# Side-chain replacements in a minibinder against a DUF600 family protein

The starting design was a 94-residue minibinder modelled with its first strand paired to a strand of the target, a DUF600 family protein from Gimesia chilikensis. Every structure and binding outcome here was computed, and none was measured.

Target sequence: MDESEFQQRQGEIYNALASAVIGSLPEEWDVAQLRLGTAEVKDESISLSHELVNPKLDRGLVTAMPNDDVYEQTGRLQSLFREYGQLWLKATLEVSWDYDQEQWRFAMNYEYDSA

Starting binder sequence: DHRIITGVILDGNYTFRVPVEIDGDEARVGVRAFYNGREVDIDARIRAELRGDELEVEIELDIDVDGRREHIEIEIEIELISPNKVEIEVWLRR

In silico complex, binder last:
Amino acid sequence: MDESEFQQRQGEIYNALASAVIGSLPEEWDVAQLRLGTAEVKDESISLSHELVNPKLDRGLVTAMPNDDVYEQTGRLQSLFREYGQLWLKATLEVSWDYDQEQWRFAMNYEYDSA
Amino acid sequence: DHRIITGVILDGNYTFRVPVEIDGDEARVGVRAFYNGREVDIDARIRAELRGDELEVEIELDIDVDGRREHIEIEIEIELISPNKVEIEVWLRR
């Protein structure tokens, strides 16, 4: 897979994932973070932890349950990065409501093992 | 103090979704299994023990799929380091 194809598929997944996350939120939330972590499984399996939080409430200790679409899209994201040969330790998707533009915005951030 | 952390485990044709809900000193753990993308019925026995900021989860699954019965064991250890940091270890055995 070349870089151009990777960027295109990544963008498609981001849009779908952001929409799924927004659909999982309580109505009153205007911001959320989906926090993802990878963990090695000793039987050569892969685990991906999920925590969906509102960072404005109780220092991020107020959480919500992701819907089925979130799990589908995070699975696609993990598979895409594995196919491209990149491994991230943590990923954070933040969605926030832009009151001036009256639309949701999202941003993705990755943390890689630097050692 | 209410956290929901869901582990998704990919193992061959299986996907397991293990939502872990921690509320104060109590933990609730569920499990859903998918085979080739389709949710399958399971017989599950779940043990969860929360000690401070450490949670140990043991799951025993019996699954009937494609005319076969499979037994799967999952062990999860979760350490709650901070609101922004969780450490998780997972073991899976067939």

Binder residues Thr6, Val8 and Leu10 made backbone hydrogen bonds with target His50, Leu48 and Ile46, respectively. Alongside this pairing, binder Arg17 and Arg32 formed salt bridges with Asp68 on a target helix, and binder Arg3 formed one with target Glu51. Each variant was made from, and compared with, the working design, meaning the best found up to that point.

## V8W

V8W, in the binder's first strand, scored far below the starting design. Val8 had paired with target Leu48 while resting against His50 and Tyr71. With tryptophan, the complex could not be modelled confidently, perhaps because the indole was too large for that space.

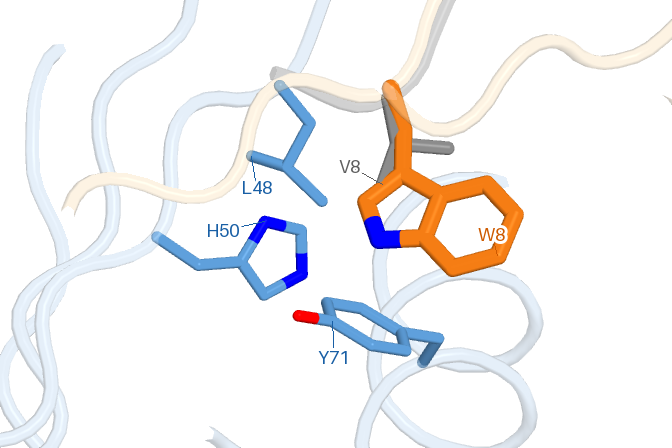
V8W laid onto the earlier design's pose, with the old side chain gray, the new one orange, and target Leu48, His50 and Tyr71 blue. Here and below, any dashes link polar atoms that lie close in one sampled model; the text counts only contacts that most of the models share.

## G7I

Predicted binding became far stronger with G7I, one position earlier, and this became the working design. Gly7 had only grazed target Leu48 and Ser49, and isoleucine added just a glancing contact with Ser47. So little new contact hardly explains the gain. More plausibly, exchanging flexible glycine for a β-branched residue steadied the pairing strand.

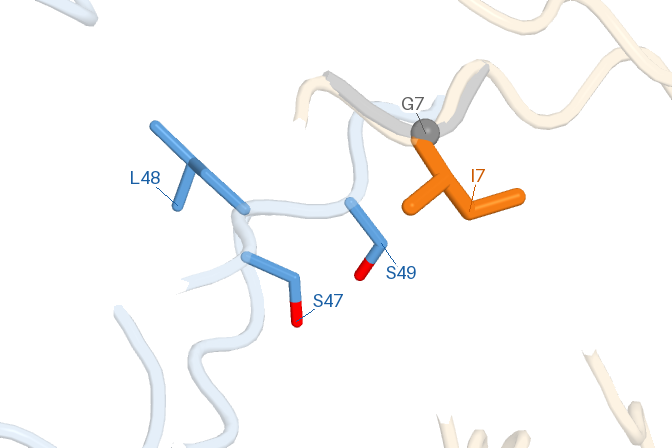
G7I with target Ser47, Leu48 and Ser49.

## I5F

I5F, also in the first strand, scored below the working design. Both side chains lay against target Glu51, and the variant gained a contact between binder Arg3 and target Leu61. These contacts did not account for the loss, though removing a β-branched residue may have mattered.

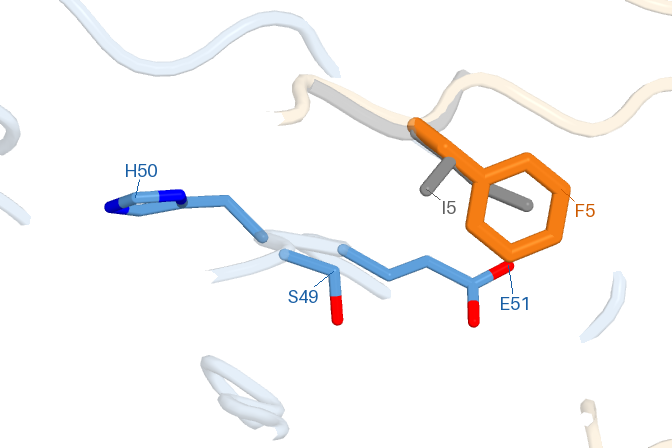
I5F with target Ser49, His50 and Glu51.

## T6V

With T6V, predicted binding was far weaker. Besides its backbone bonds to target His50, Thr6 had both touched and hydrogen-bonded to Tyr71. The valine variant had no reliable placement on the target. Valine has nearly threonine's shape but a methyl in place of the hydroxyl, which suggests that the polar group was important.

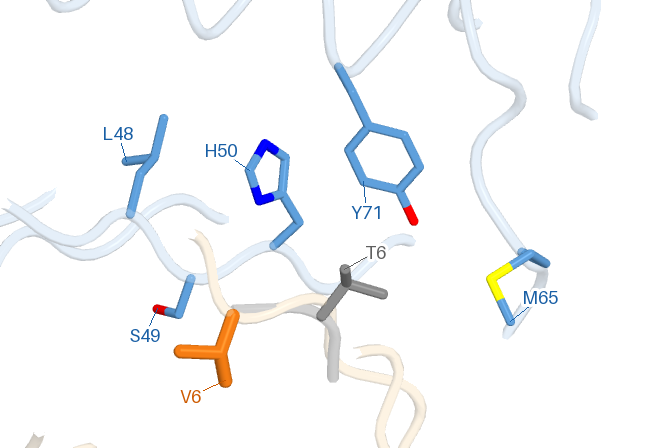
T6V laid onto the earlier design's pose, with target Leu48, Ser49, His50, Met65 and Tyr71.

## I4T

The first-strand replacement I4T weakened predicted binding. Ile4 had leaned on Met65 in a target loop, and threonine kept that contact while adding a hydrogen bond to target Thr63. The new bond apparently did not repay the loss of nonpolar surface beside the methionine.

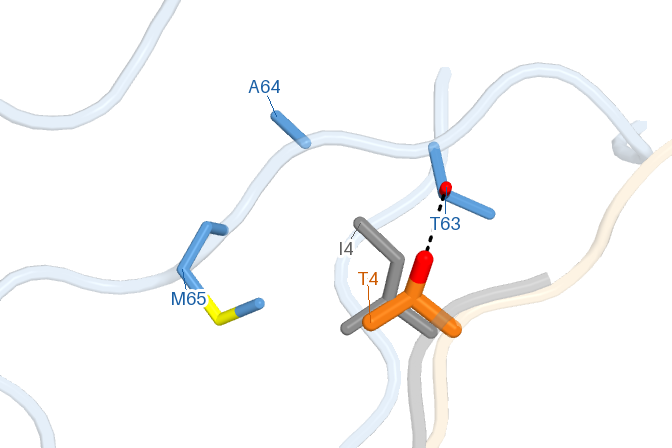
I4T with target Thr63, Ala64 and Met65.

## N84D

N84D, in a binder loop, scored above the working design and was carried forward. Asn84 had hydrogen-bonded to target Arg35, whereas aspartate only brushed it. Direct contact therefore did not explain the gain, but a negative charge near target Arg35 and Arg59 may have offered longer-range attraction.

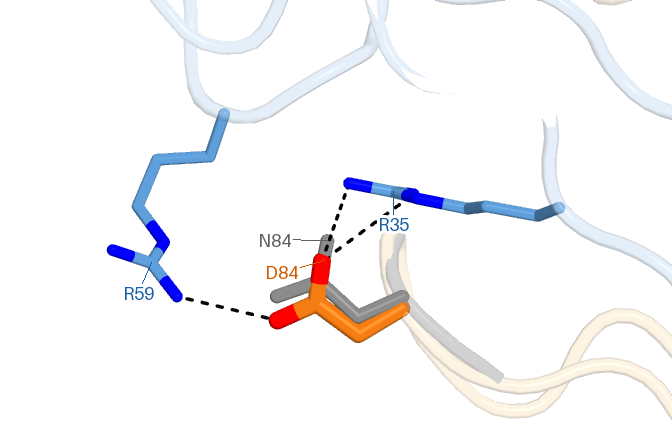
N84D with target Arg35 and Arg59.

## R17K

Predicted binding weakened with R17K, in the binder's second strand. Like arginine, lysine formed a salt bridge with target Asp68 and lay against Tyr71. The contacts did not distinguish the two, although arginine's flat guanidinium group may suit a carboxylate and an adjacent aromatic ring better than lysine's compact amine.

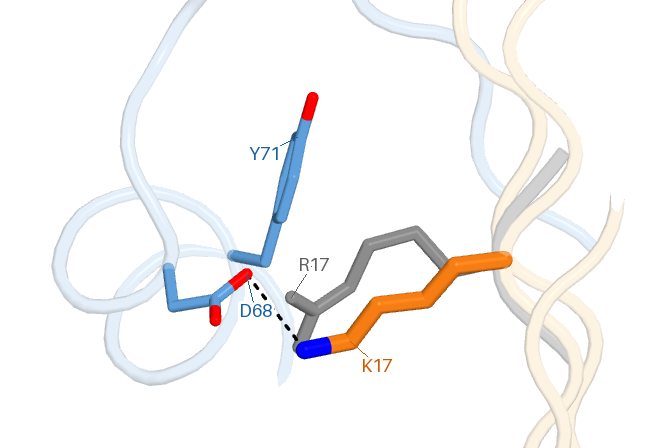
R17K with target Asp68 and Tyr71.

## V90Y

V90Y, in the binder's eighth strand, scored far below the working design. Val90 had sat against target Val41. Tyrosine instead contacted Ser45 and Ser47 and hydrogen-bonded to the backbone of Ser45 and Ile46, and the binder moved on the target. The ring probably could not fit the original arrangement, so its new bonds came at a cost.

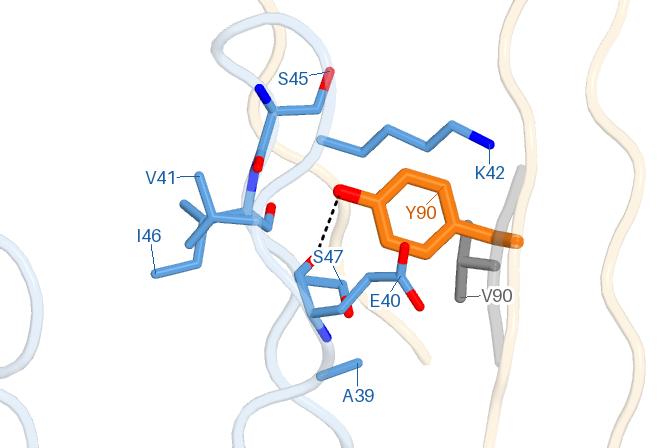
V90Y with target Ala39, Glu40, Val41, Lys42, Ser45, Ile46 and Ser47.

## L10Y

L10Y, further along the pairing strand, strengthened predicted binding and joined G7I and N84D in the working design. Both residues made a backbone hydrogen bond with target Ile46 and nestled against it. With no new contact, the cause was uncertain, but the larger ring may have better covered the surface toward target Tyr71, Gly75 and Gln78.

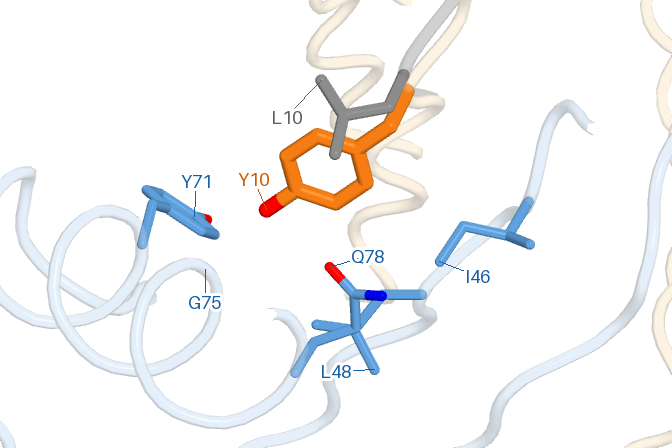
L10Y with target Ile46, Leu48, Tyr71, Gly75 and Gln78.

## P83A

The loop replacement P83A left predicted binding essentially unchanged and was not kept. Alanine preserved proline's backbone hydrogen bond to target Arg35 and its contact with Leu61, but lost the contact with Arg59, which seemed to contribute little.

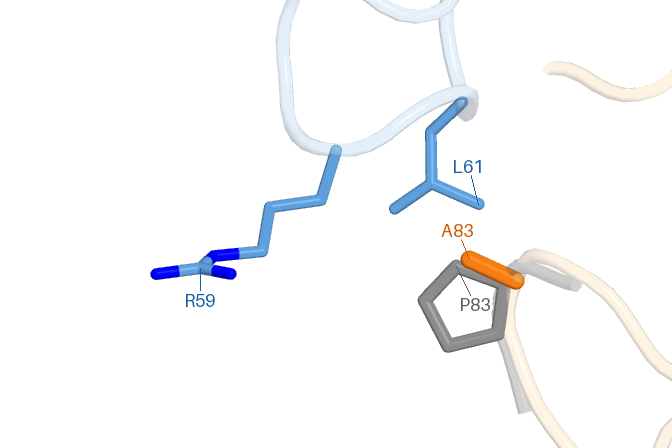
P83A with target Arg59 and Leu61.

## D11E

D11E, in the first strand, scored about level with the working design, which kept aspartate. The longer glutamate still hydrogen-bonded to target Ser45, though it no longer lay closely against it. Either acid appeared adequate there.

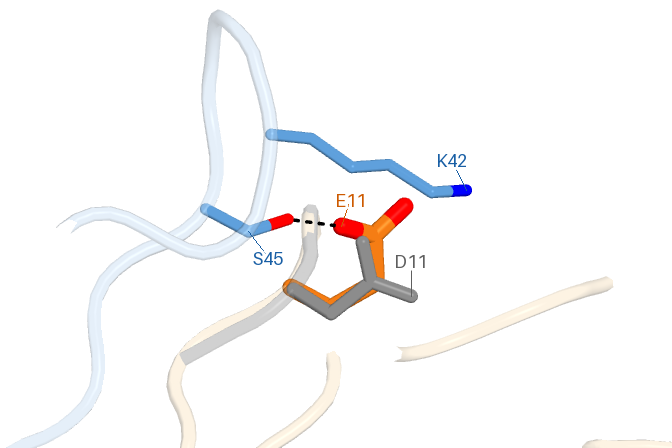
D11E with target Lys42 and Ser45.

## R17S

R17S scored below the working design. The short, neutral serine lost the salt bridge to target Asp68 and scarcely reached Tyr71, which probably explains the decline. Binder Asp1 also no longer sat close to the like-charged target Asp58, but any relief was insufficient.

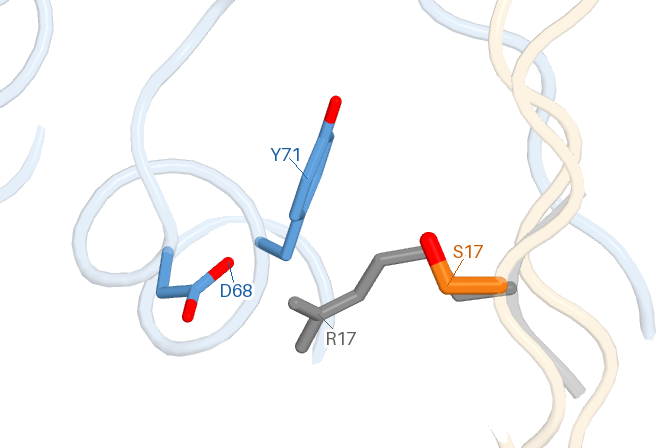
R17S with target Asp68 and Tyr71.

## H2N

Predicted binding was much the same with H2N, early in the first strand, and histidine stayed. Both residues hydrogen-bonded to target Thr63 through the backbone, an interaction that should depend little on the side chain.

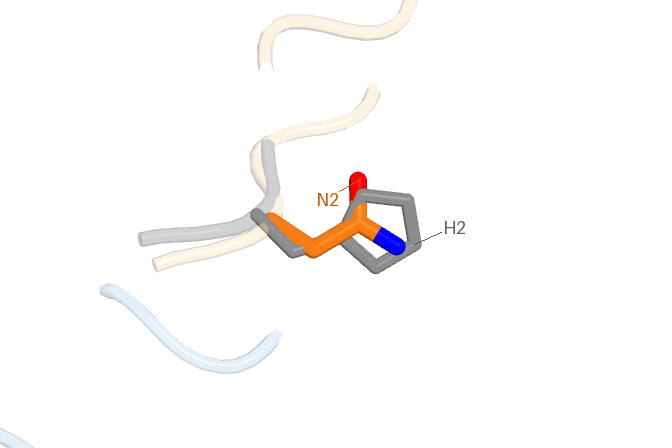
H2N, with no target residue near enough to be drawn.

## V90M

V90M gave weaker predicted binding. Methionine touched target Val41 and Ser47, as valine did in the working design, so the contacts offered no explanation. Together with the tyrosine result, this suggested a preference for a compact, β-branched side chain, with flexible methionine less disruptive than a rigid ring.

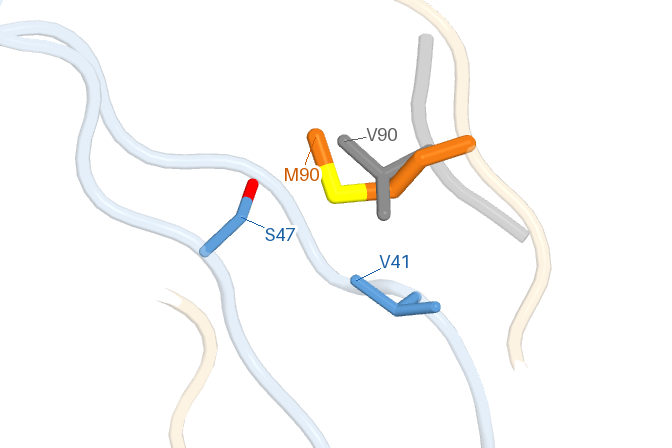
V90M with target Val41 and Ser47.

## P83T

P83T scored on a par with the working design and was not adopted. Threonine kept the contact with target Leu61 but lost the one with Arg59 and the backbone bond to Arg35. Meanwhile, binder Asp84 gained a salt bridge with Arg35, and binder Asp1 was no longer close to target Asp58. These changes may have offset one another.

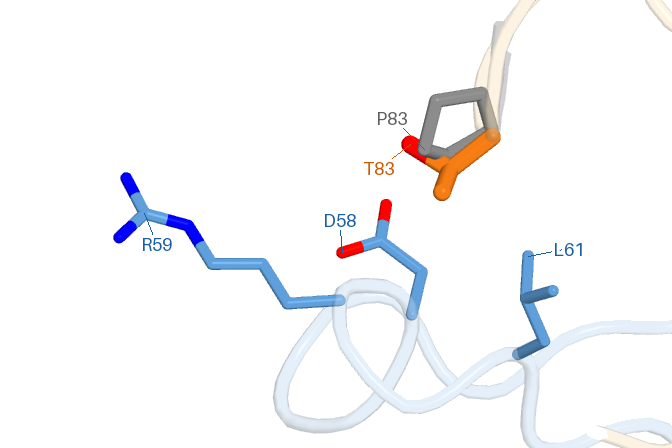
P83T with target Asp58, Arg59 and Leu61.

## R17E

Predicted binding was far weaker with R17E. Where arginine had engaged target Asp68 and Tyr71, glutamate made no lasting contact with the target. Repulsion from Asp68 would explain why reversing the charge cost more than removing it with serine.

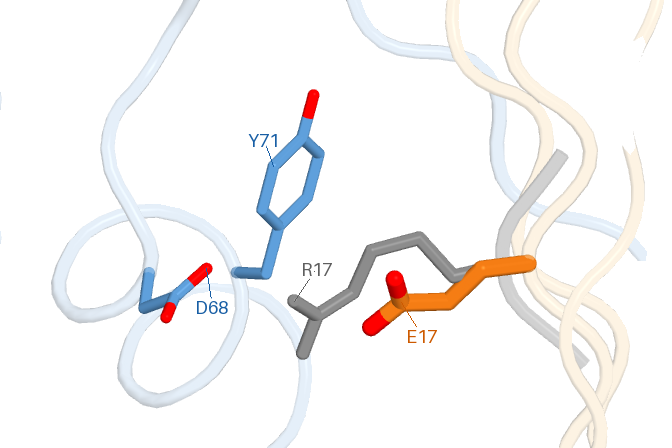
R17E with target Asp68 and Tyr71.

## The resulting design and what the target favors

The best design overall carried G7I, N84D and L10Y. It scored far above the starting design, and its interface was predicted with confidence.

Final binder sequence: DHRIITIVIYDGNYTFRVPVEIDGDEARVGVRAFYNGREVDIDARIRAELRGDELEVEIELDIDVDGRREHIEIEIEIELISPDKVEIEVWLRR

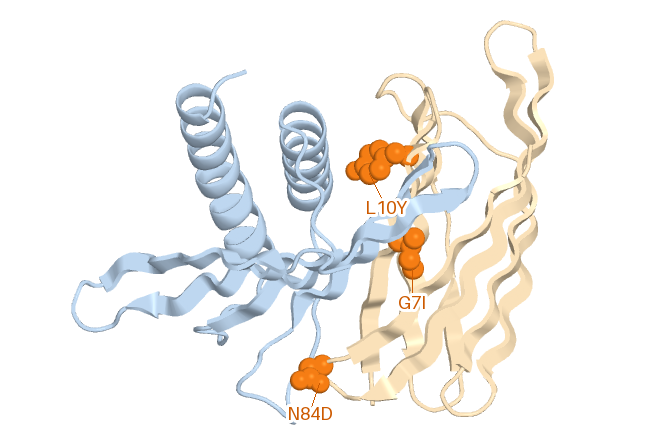
The final complex, with the target pale blue, the binder pale orange, and the side chains that differ from the start as orange spheres.

The predictions favored a binder strand paired with target Ile46, Leu48 and His50 through binder positions 10, 8 and 6. Along it, they preferred threonine at 6, whose hydroxyl could bond to target Tyr71, compact valine at 8, and tyrosine over leucine at 10. Isoleucine was favored at 4, beside target Met65, and at 5 and 7, where it may have supported the strand's shape.

Away from that strand, the models favored arginine at binder position 17 against target Asp68 and Tyr71, aspartate at 84 near target Arg35, and valine at 90 against target Val41 and Ser47. Binder Arg3 and Arg32 retained their salt bridges but were never varied. Positions 2, 11 and 83 tolerated the replacements tried.

The predictions argued most strongly against large rings at binder positions 8 and 90, glycine at 7, loss of the hydroxyl at 6, and a negative charge at 17. Extra hydrogen bonds were no guarantee of stronger predicted binding, as I4T and V90Y showed.